Mutations in a helical minibinder directed at RimM

A phenylalanine on a long helix of the target offered the one aromatic ring in the helical part of the binding site, among aliphatic, polar and charged side chains. The target was the 16S rRNA processing protein RimM from a Bacillota bacterium, and the binder had 72 residues. Nothing was measured: all structures and binding effects described here were computed.

Target sequence: MARVTIKRPVTVKVIVTETFKAAMLASLEESINEIDLQLKQMEFQAKRFLADLEKQSPQQVISARSQIESEREKRREARERLLAEAQEVAKWEIGQEVTQGVVEGLVDIGIGDDLRKIMATEIIVKDGIVAEIREGNIPEADGEGG

Starting binder: SRRLKRFFRRKIRMLERYRRSLRKRLRRAQAPSGDDEGSPAIRAIARKIVLVEIKISDAELMLRLMEAAESQ

Co-folded model of the target and the binder:
Amino acid sequence: MARVTIKRPVTVKVIVTETFKAAMLASLEESINEIDLQLKQMEFQAKRFLADLEKQSPQQVISARSQIESEREKRREARERLLAEAQEVAKWEIGQEVTQGVVEGLVDIGIGDDLRKIMATEIIVKDGIVAEIREGNIPEADGEGG
Amino acid sequence: SRRLKRFFRRKIRMLERYRRSLRKRLRRAQAPSGDDEGSPAIRAIARKIVLVEIKISDAELMLRLMEAAESQ
């Protein structure tokens, strides 16, 4: 009976636990705090520079200020994106699954195998431990809630 | 001044080394197929890279403005 070994994708999903969700939110909060600190540091450095510039070369002050403000606006936009991501994570329900990535697995296939199920393999991880391996979980199975 | 410019140049070099390290970590995390918006670990590394690039860009801006002021 003919069989062949192929590489196939294996989706890795993580179960959202309180610990996982809290860690994700803490990481995002840290990133937001880092942007806020960078904005304050840049403001301080820019104030000193512009004051010195006004004494040395006052005709350059408007241009320098404009360039600094353009960069500060990019930082505010990045901060807003982080806030939006944090709001998304905050909505995660405990027990929900979120896709972490895809890895490659080896599998032997033969005549009669259902390729759709083989290509739909998932590994479910909870707090770093493999909790389940789902072979062929096809999303359109039926209407019983799933 | 020369001391302030030296400070920013040193800071940029340190940040560039850190960015290289983060980029290596991102590549390893993405190796199988990579591009999944639902991957929190990949998103966390990507966030750190963005923050480092922001810090580098800010330091480079300050250097550029200082050099321009000295040239005029």
């Amino acid at each position: 009976m003919a069989r062949v070994t192929i590489k196939r994708p294996v989706t890795v999903k993580v179960i959202v636990t309180e610990t996982f969700k809290a860690a994700m939110l803490a990481s995002l909060e840290e990133s937001i705090n880092e942007i806020d600190l960078q904005l304050k540091q840049m403001e301080f450095q820019a104030k000193r520079f512009l004051a010195d510039l006004e004494k040395q070369s006052p005709q350059q002050v408007i241009s320098a200020r404009s360039q600094i403000e353009s960069e500060r606006e990019k930082r505010r936009e990045a901060r807003e994106r982080l806030l939006a991501e944090a709001q998304e994570v905050a909505k995660w329900e405990i027990g929900q699954e979120v896709t972490q990535g895809v890895v490659e697995g080896l599998v032997d296939i033969g005549i009669g195998d259902d390729l759709r199920k083989i290509m739909a393999t998932e590994i479910i991880v909870k707090d770093g431990i493999v909790a389940e391996i789902r072979e062929g979980n096809i999303p359109e199975a039926d209407g019983e809630g799933g | 001044s020369r001391r302030l410019k030296r400070f920013f140049r040193r800071k940029i070099r340190m940040l560039e080394r850190y960015r290289r390290s983060l980029r290596k970590r991102l590549r390893r995390a993405q190796a199988p197929s990579g591009d999944d918006e639902g991957s929190p670990a990949i998103r966390a590394i990507a966030r750190k890279i963005v923050l480092v690039e922001i810090k580098i860009s800010d330091a480079e801006l300050m250097l550029r403005l200082m050099e321009a002021a000295e040239s005029q």

The binder's second helix initially ran from target Phe20 and Gln100, past Gln38 and Arg75, to Phe49 and Gln60. Each mutant was compared with the parent sequence, meaning the best design up to that point. Mutations are numbered by binder position.

1. Following A69I, the complex showed greatly impaired predicted binding. Binder Ala69, near the end of the second helix, had only grazed target Leu53 and Gln60. The mutant could not be placed reliably, perhaps because a β-branched side chain crowded this spot.

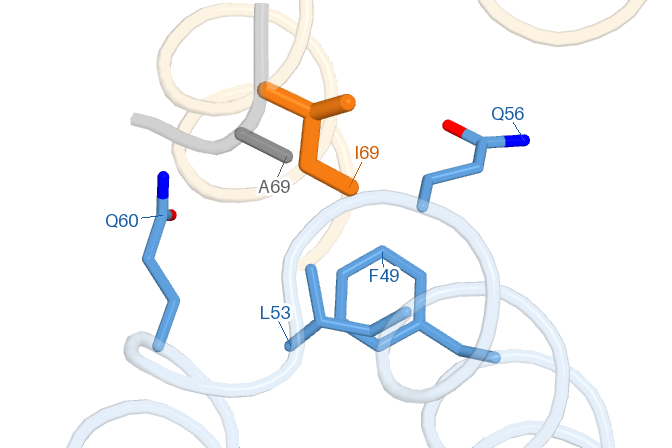
A69I near target Phe49, Leu53 and Gln60, with the old side chain gray, the new one orange and target residues blue. Here and below, any dashes link polar atoms that lie close in one sampled model; the text counts only contacts that most of the models share.

2. L65R rendered the binder far less sticky toward the target in the model. Binder Leu65 had rested against target Phe49, Ala64 and Ile68. Arginine gave no dependable binding mode, consistent with the cost of burying charge in a nonpolar patch.

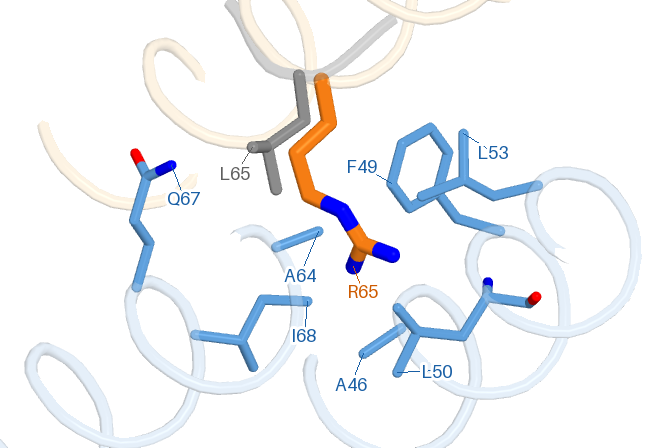
L65R, overlaid on the parent pose, beside target Phe49, Ala64 and Ile68.

3. The S39F/S57A mutant was predicted to bind better and became the parent sequence. At the start of the second helix, Phe39 kept the serine's contact with target Gln100 and added Val12, plausibly covering more nonpolar surface. Ala57 gave up a hydrogen bond to target Glu71 and only brushed Arg75, while binder Pro40 lost target Met24. The two mutations' contributions were not separated.

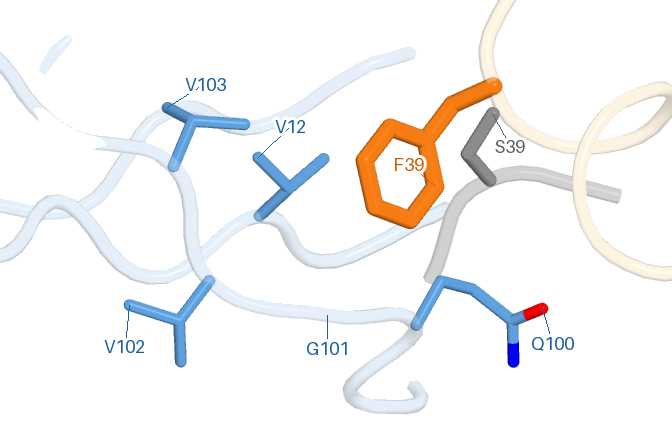
S39F near target Val12 and Gln100, with the old binder overlaid on the new pose.

4. The D58H mutant's affinity was estimated to be far lower than the parent's. Binder Asp58, in mid-helix, had hydrogen-bonded to target Gln38, contacted Met42 and formed a salt bridge with Arg75, despite lying near the like-charged Glu71. Histidine lay against Met42 and Arg75 and hydrogen-bonded to Gln45 instead. Losing the salt bridge may have been costly in this background.

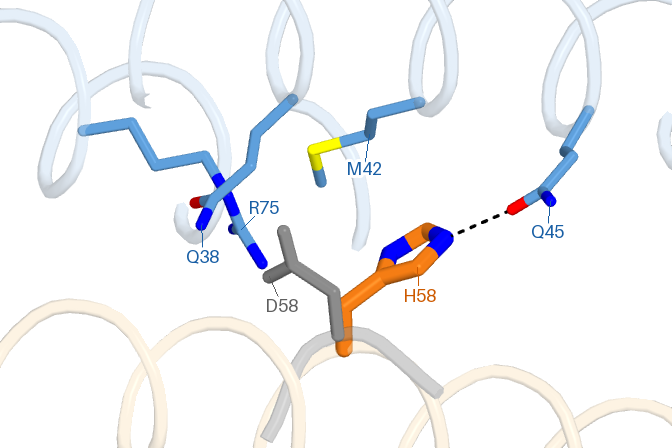
D58H among target Gln38, Met42, Gln45 and Arg75.

5. Checked in silico, F7N/F8L/L61V looked like a downgrade. In the first helix, position 7 had no stable contact either way, and Leu8 lost the phenylalanine's contact with target Gln45. The shorter Val61 retained target Glu71 but no longer reached Ile68. Reduced packing probably outweighed a new contact between binder Asp58 and target Gln38.

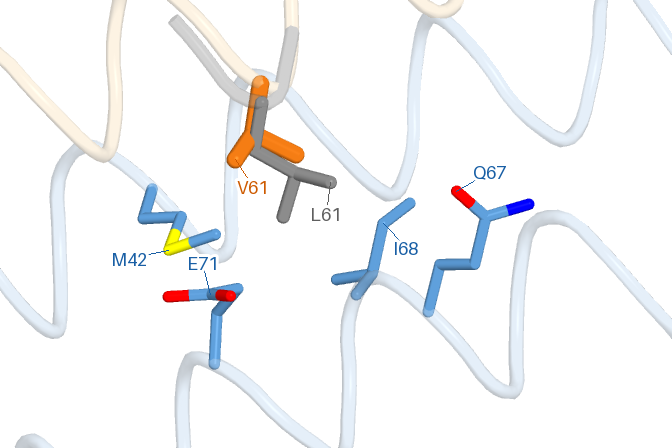
L61V beside target Gln67, Ile68 and Glu71.

6. In brief, the prediction for L65I was much worse. Isoleucine preserved the size and hydrophobicity of binder Leu65, yet the complex became uncertain. The patch formed by target Phe49, Ala64 and Ile68 therefore seemed sensitive to shape, although isoleucine's lower helix propensity may also have mattered.

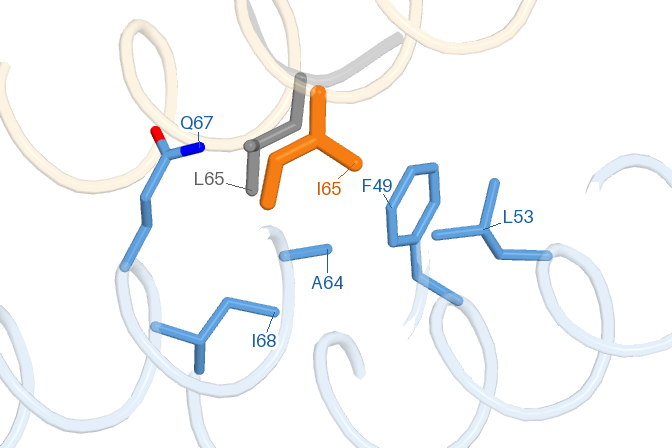
L65I facing target Phe49, Ala64 and Ile68.

7. Following M62E/M66I/A68H, modelled binding was severely impaired, with no credible placement. Both binder methionines had leaned on target Phe49, and Ala68 had skimmed Gln60. Putting a carboxylate and a β-branched residue beside the ring was a plausible cause, but no mutation was tested alone.

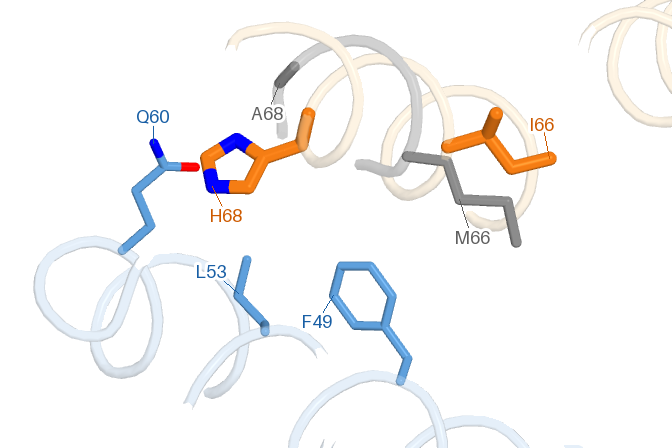
A68H and M66I near target Phe49, Leu53 and Gln60.

8. R47Y/L65M was predicted to make the binder much less sticky, and its position became ambiguous. Binder Arg47 had hydrogen-bonded to target Ser27, contacted Leu28 and paired with Glu85, a charge pairing that tyrosine cannot supply. Methionine also replaced the sensitive Leu65, so either mutation could have been responsible.

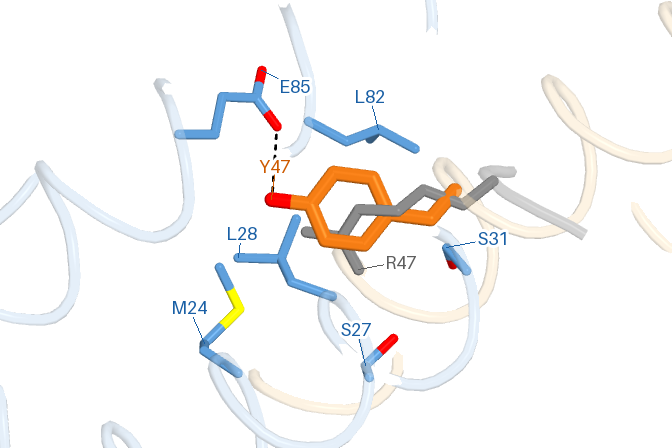
R47Y near target Ser27, Leu28 and Glu85.

9. The R43Y/L65F/Q72I mutant was expected to bind far worse and had no well-defined complex. It removed the charge with which binder Arg43 paired with target Glu85, put a bulky ring at the Leu65 patch, and replaced terminal Gln72, which had scarcely met target Gln60. Earlier results made position 65 a suspect without isolating it.

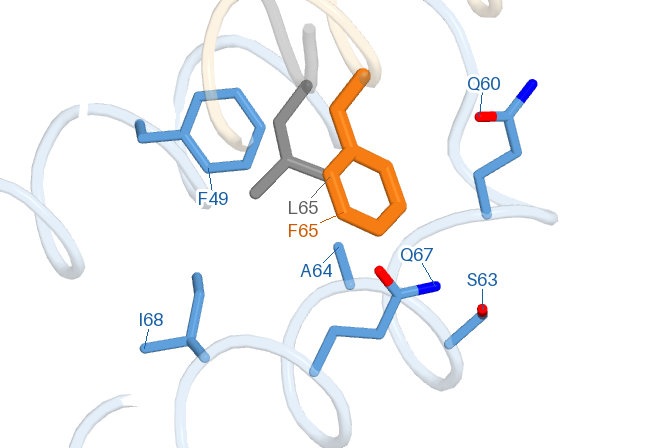
L65F beside target Phe49, Ala64 and Ile68.

10. The affinity of A44S/D58N was estimated to be far below the parent's, and no reliable pose emerged. Binder Ala44 had made only glancing contact with target Ser27. Asparagine kept the shape of Asp58 but lacked the charge that had engaged target Arg75; serine may also have weakened the helix.

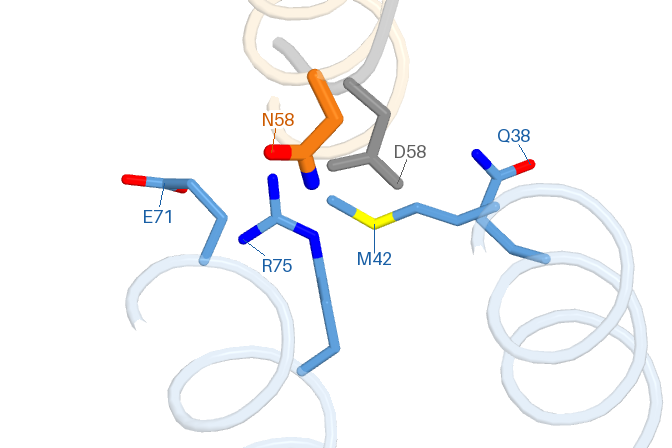
D58N, overlaid on the parent pose, near target Gln38, Glu71 and Arg75.

11. In silico, L51Q/D58E appeared to be a major downgrade, without a trustworthy placement. Binder Leu51 had nestled against target Ser31, Glu34 and Ile35, where polar glutamine might pack less well. Glu58 retained the negative charge but lengthened the side chain near target Arg75 and Glu71. Either change could have disturbed the fit.

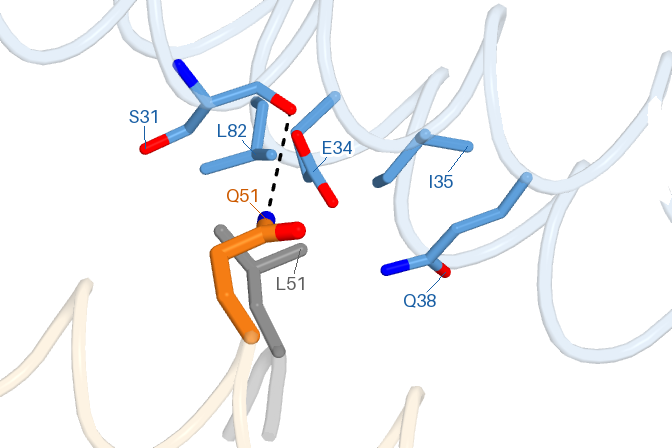
L51Q against target Ser31, Glu34 and Ile35.

12. In a word, the computed effect of A68M was neutral. Binder Ala68 had grazed target Gln60, and methionine added only a faint contact with Gln67, suggesting room at the edge of the interface. The parent sequence was retained.

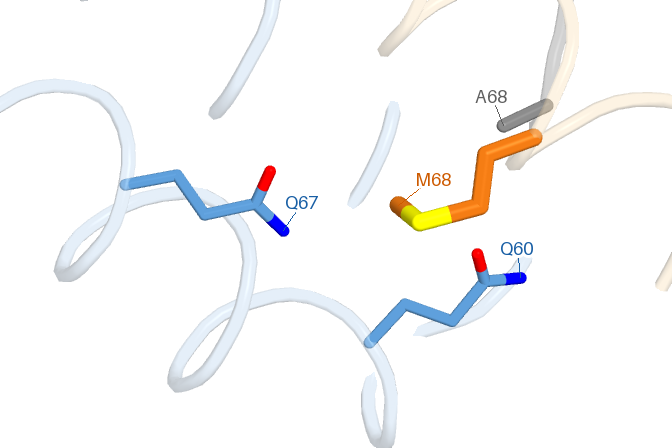
A68M near target Gln60 and Gln67.

13. Following M62F, predicted binding was essentially unchanged. The new ring kept the methionine's contact with target Phe49 and added Gln45, Ala46 and Ile68, while binder Gln72 settled against target Gln60. These additional contacts did not explain the flat result, and the mutation was not carried forward.

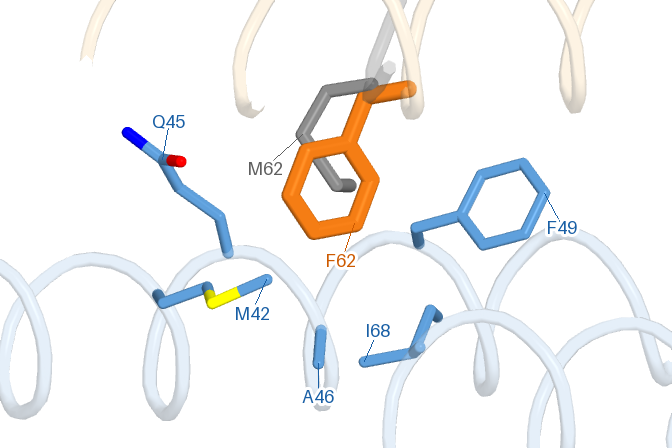
M62F among target Gln45, Ala46, Phe49 and Ile68.

14. F39I/A57H/R64W left the modelled binder far less sticky, with no consistent placement. Isoleucine replaced the ring lying on target Val12 and Gln100. Bulky aromatics replaced binder Ala57 and Arg64, which had lightly touched target Arg75 and Gln67, respectively. Lost packing and added crowding were both possible explanations.

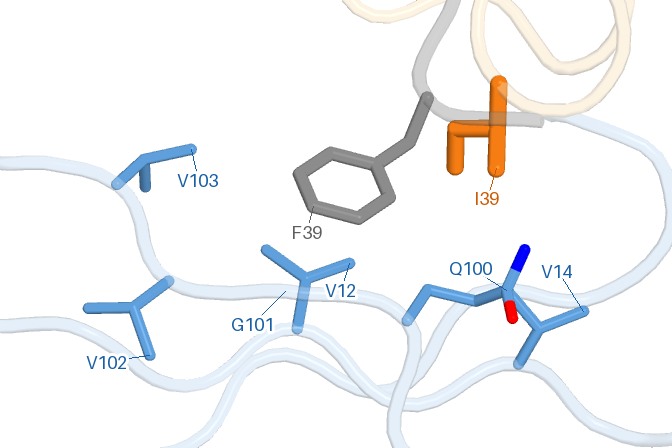
F39I near target Val12, Val14 and Gln100.

15. The P40V/D58H/A68M mutant was predicted to bind better and became the parent sequence. Binder Pro40 had contacted target Phe20, whereas valine also reached Ala23 and Met24. His58 contacted target Met42 and hydrogen-bonded to Gln45, and Met68 met target Gln60 through packing and a backbone hydrogen bond. Binder Phe39 shifted from target Val12 to Phe20, and binder Pro32 picked up target Val12 and Val103. Individually, D58H had been strongly unfavorable and A68M neutral. Val40 may have changed the balance, but it was never tested alone; the salt bridge at position 58 was evidently dispensable in this combination.

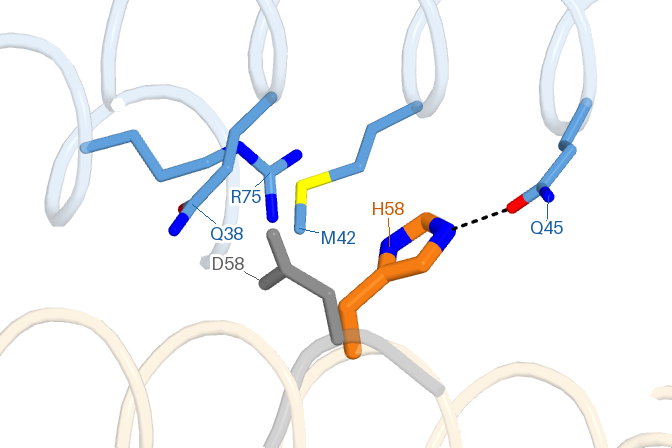
D58H among target Gln38, Met42, Gln45 and Arg75.

16. The I54F mutant's affinity was estimated to be higher than the parent's, and it was carried forward. Binder Ile54 had contacted target Arg75. Phenylalanine spread across Lys74, Arg75 and Ala78, with a backbone hydrogen bond to Arg75. The ring probably suited the aliphatic stems of the basic side chains, and might also have benefited from their charge. The gain came although binder Pro32 lost target Val12 and Val103, and binder Asp36 lost target Phe20.

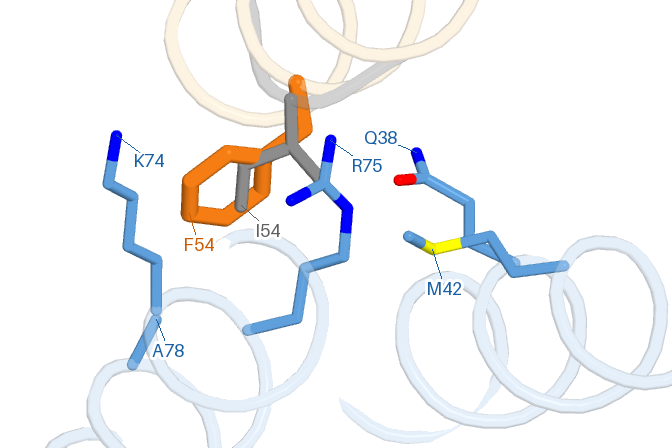
I54F against target Lys74, Arg75 and Ala78.

17. Evaluated in silico, K55R looked like an even trade. Like binder Lys55, arginine formed a salt bridge with target Glu34 and lay against Gln38. It added a hydrogen bond to Gln41, which may have been worth little in competition with water. The parent sequence was kept.

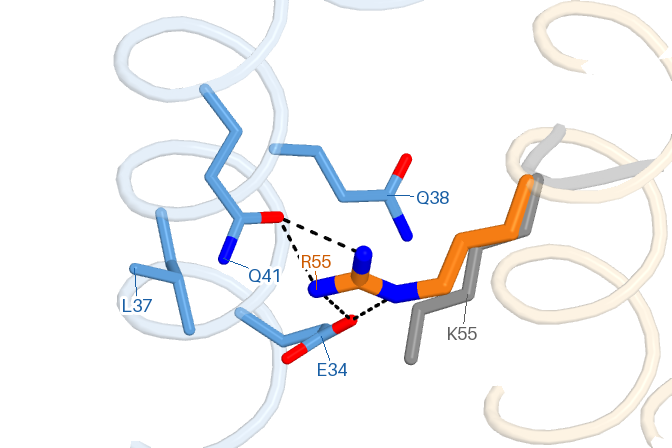
K55R near target Glu34, Gln38 and Gln41.

The best design overall was mutant 16, which carried S39F, P40V, I54F, S57A, D58H and A68M. Its interface was modelled with confidence, and its predicted binding was far better than that of the starting binder.

Final binder: SRRLKRFFRRKIRMLERYRRSLRKRLRRAQAPSGDDEGFVAIRAIARKIVLVEFKIAHAELMLRLMEMAESQ

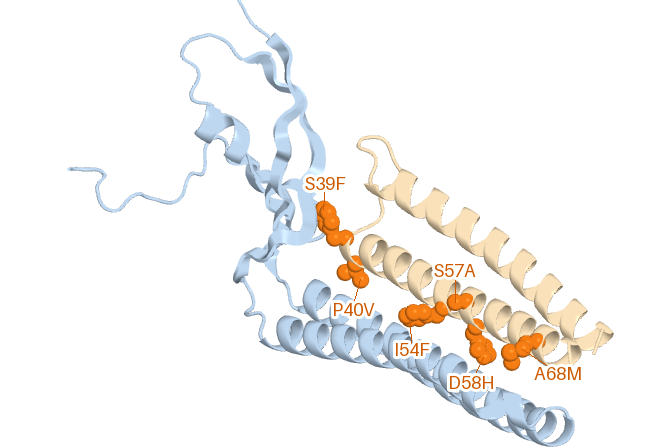
The final complex, with the target pale blue, the binder pale orange and side chains that differ from the start shown as orange spheres.

The predictions favored one long helix with nonpolar anchors along its length. At one end, binder Phe39 and Val40 covered the region around target Phe20. In the middle, Leu51 met target Ile35, and an aromatic at position 54 lay across Lys74, Arg75 and Ala78. At the other end, Leu61, Met62, Leu65 and Met66 covered target Phe49 and Ile68. Position 65 favored leucine over both single replacements, whereas position 62 accepted methionine or phenylalanine.

The favored polar contacts placed binder Arg43 opposite target Glu85, Arg47 within hydrogen-bonding reach of Ser27 and Ser31, and lysine or arginine at position 55 opposite Glu34. Position 58 depended on context, with histidine favored only alongside other mutations. The predictions argued against charge or β-branching at position 65 and isoleucine at position 69. Less directly, since these mutations came in groups, they also discouraged shortening Leu61, making positions 51 or 62 polar, and replacing either arginine with tyrosine.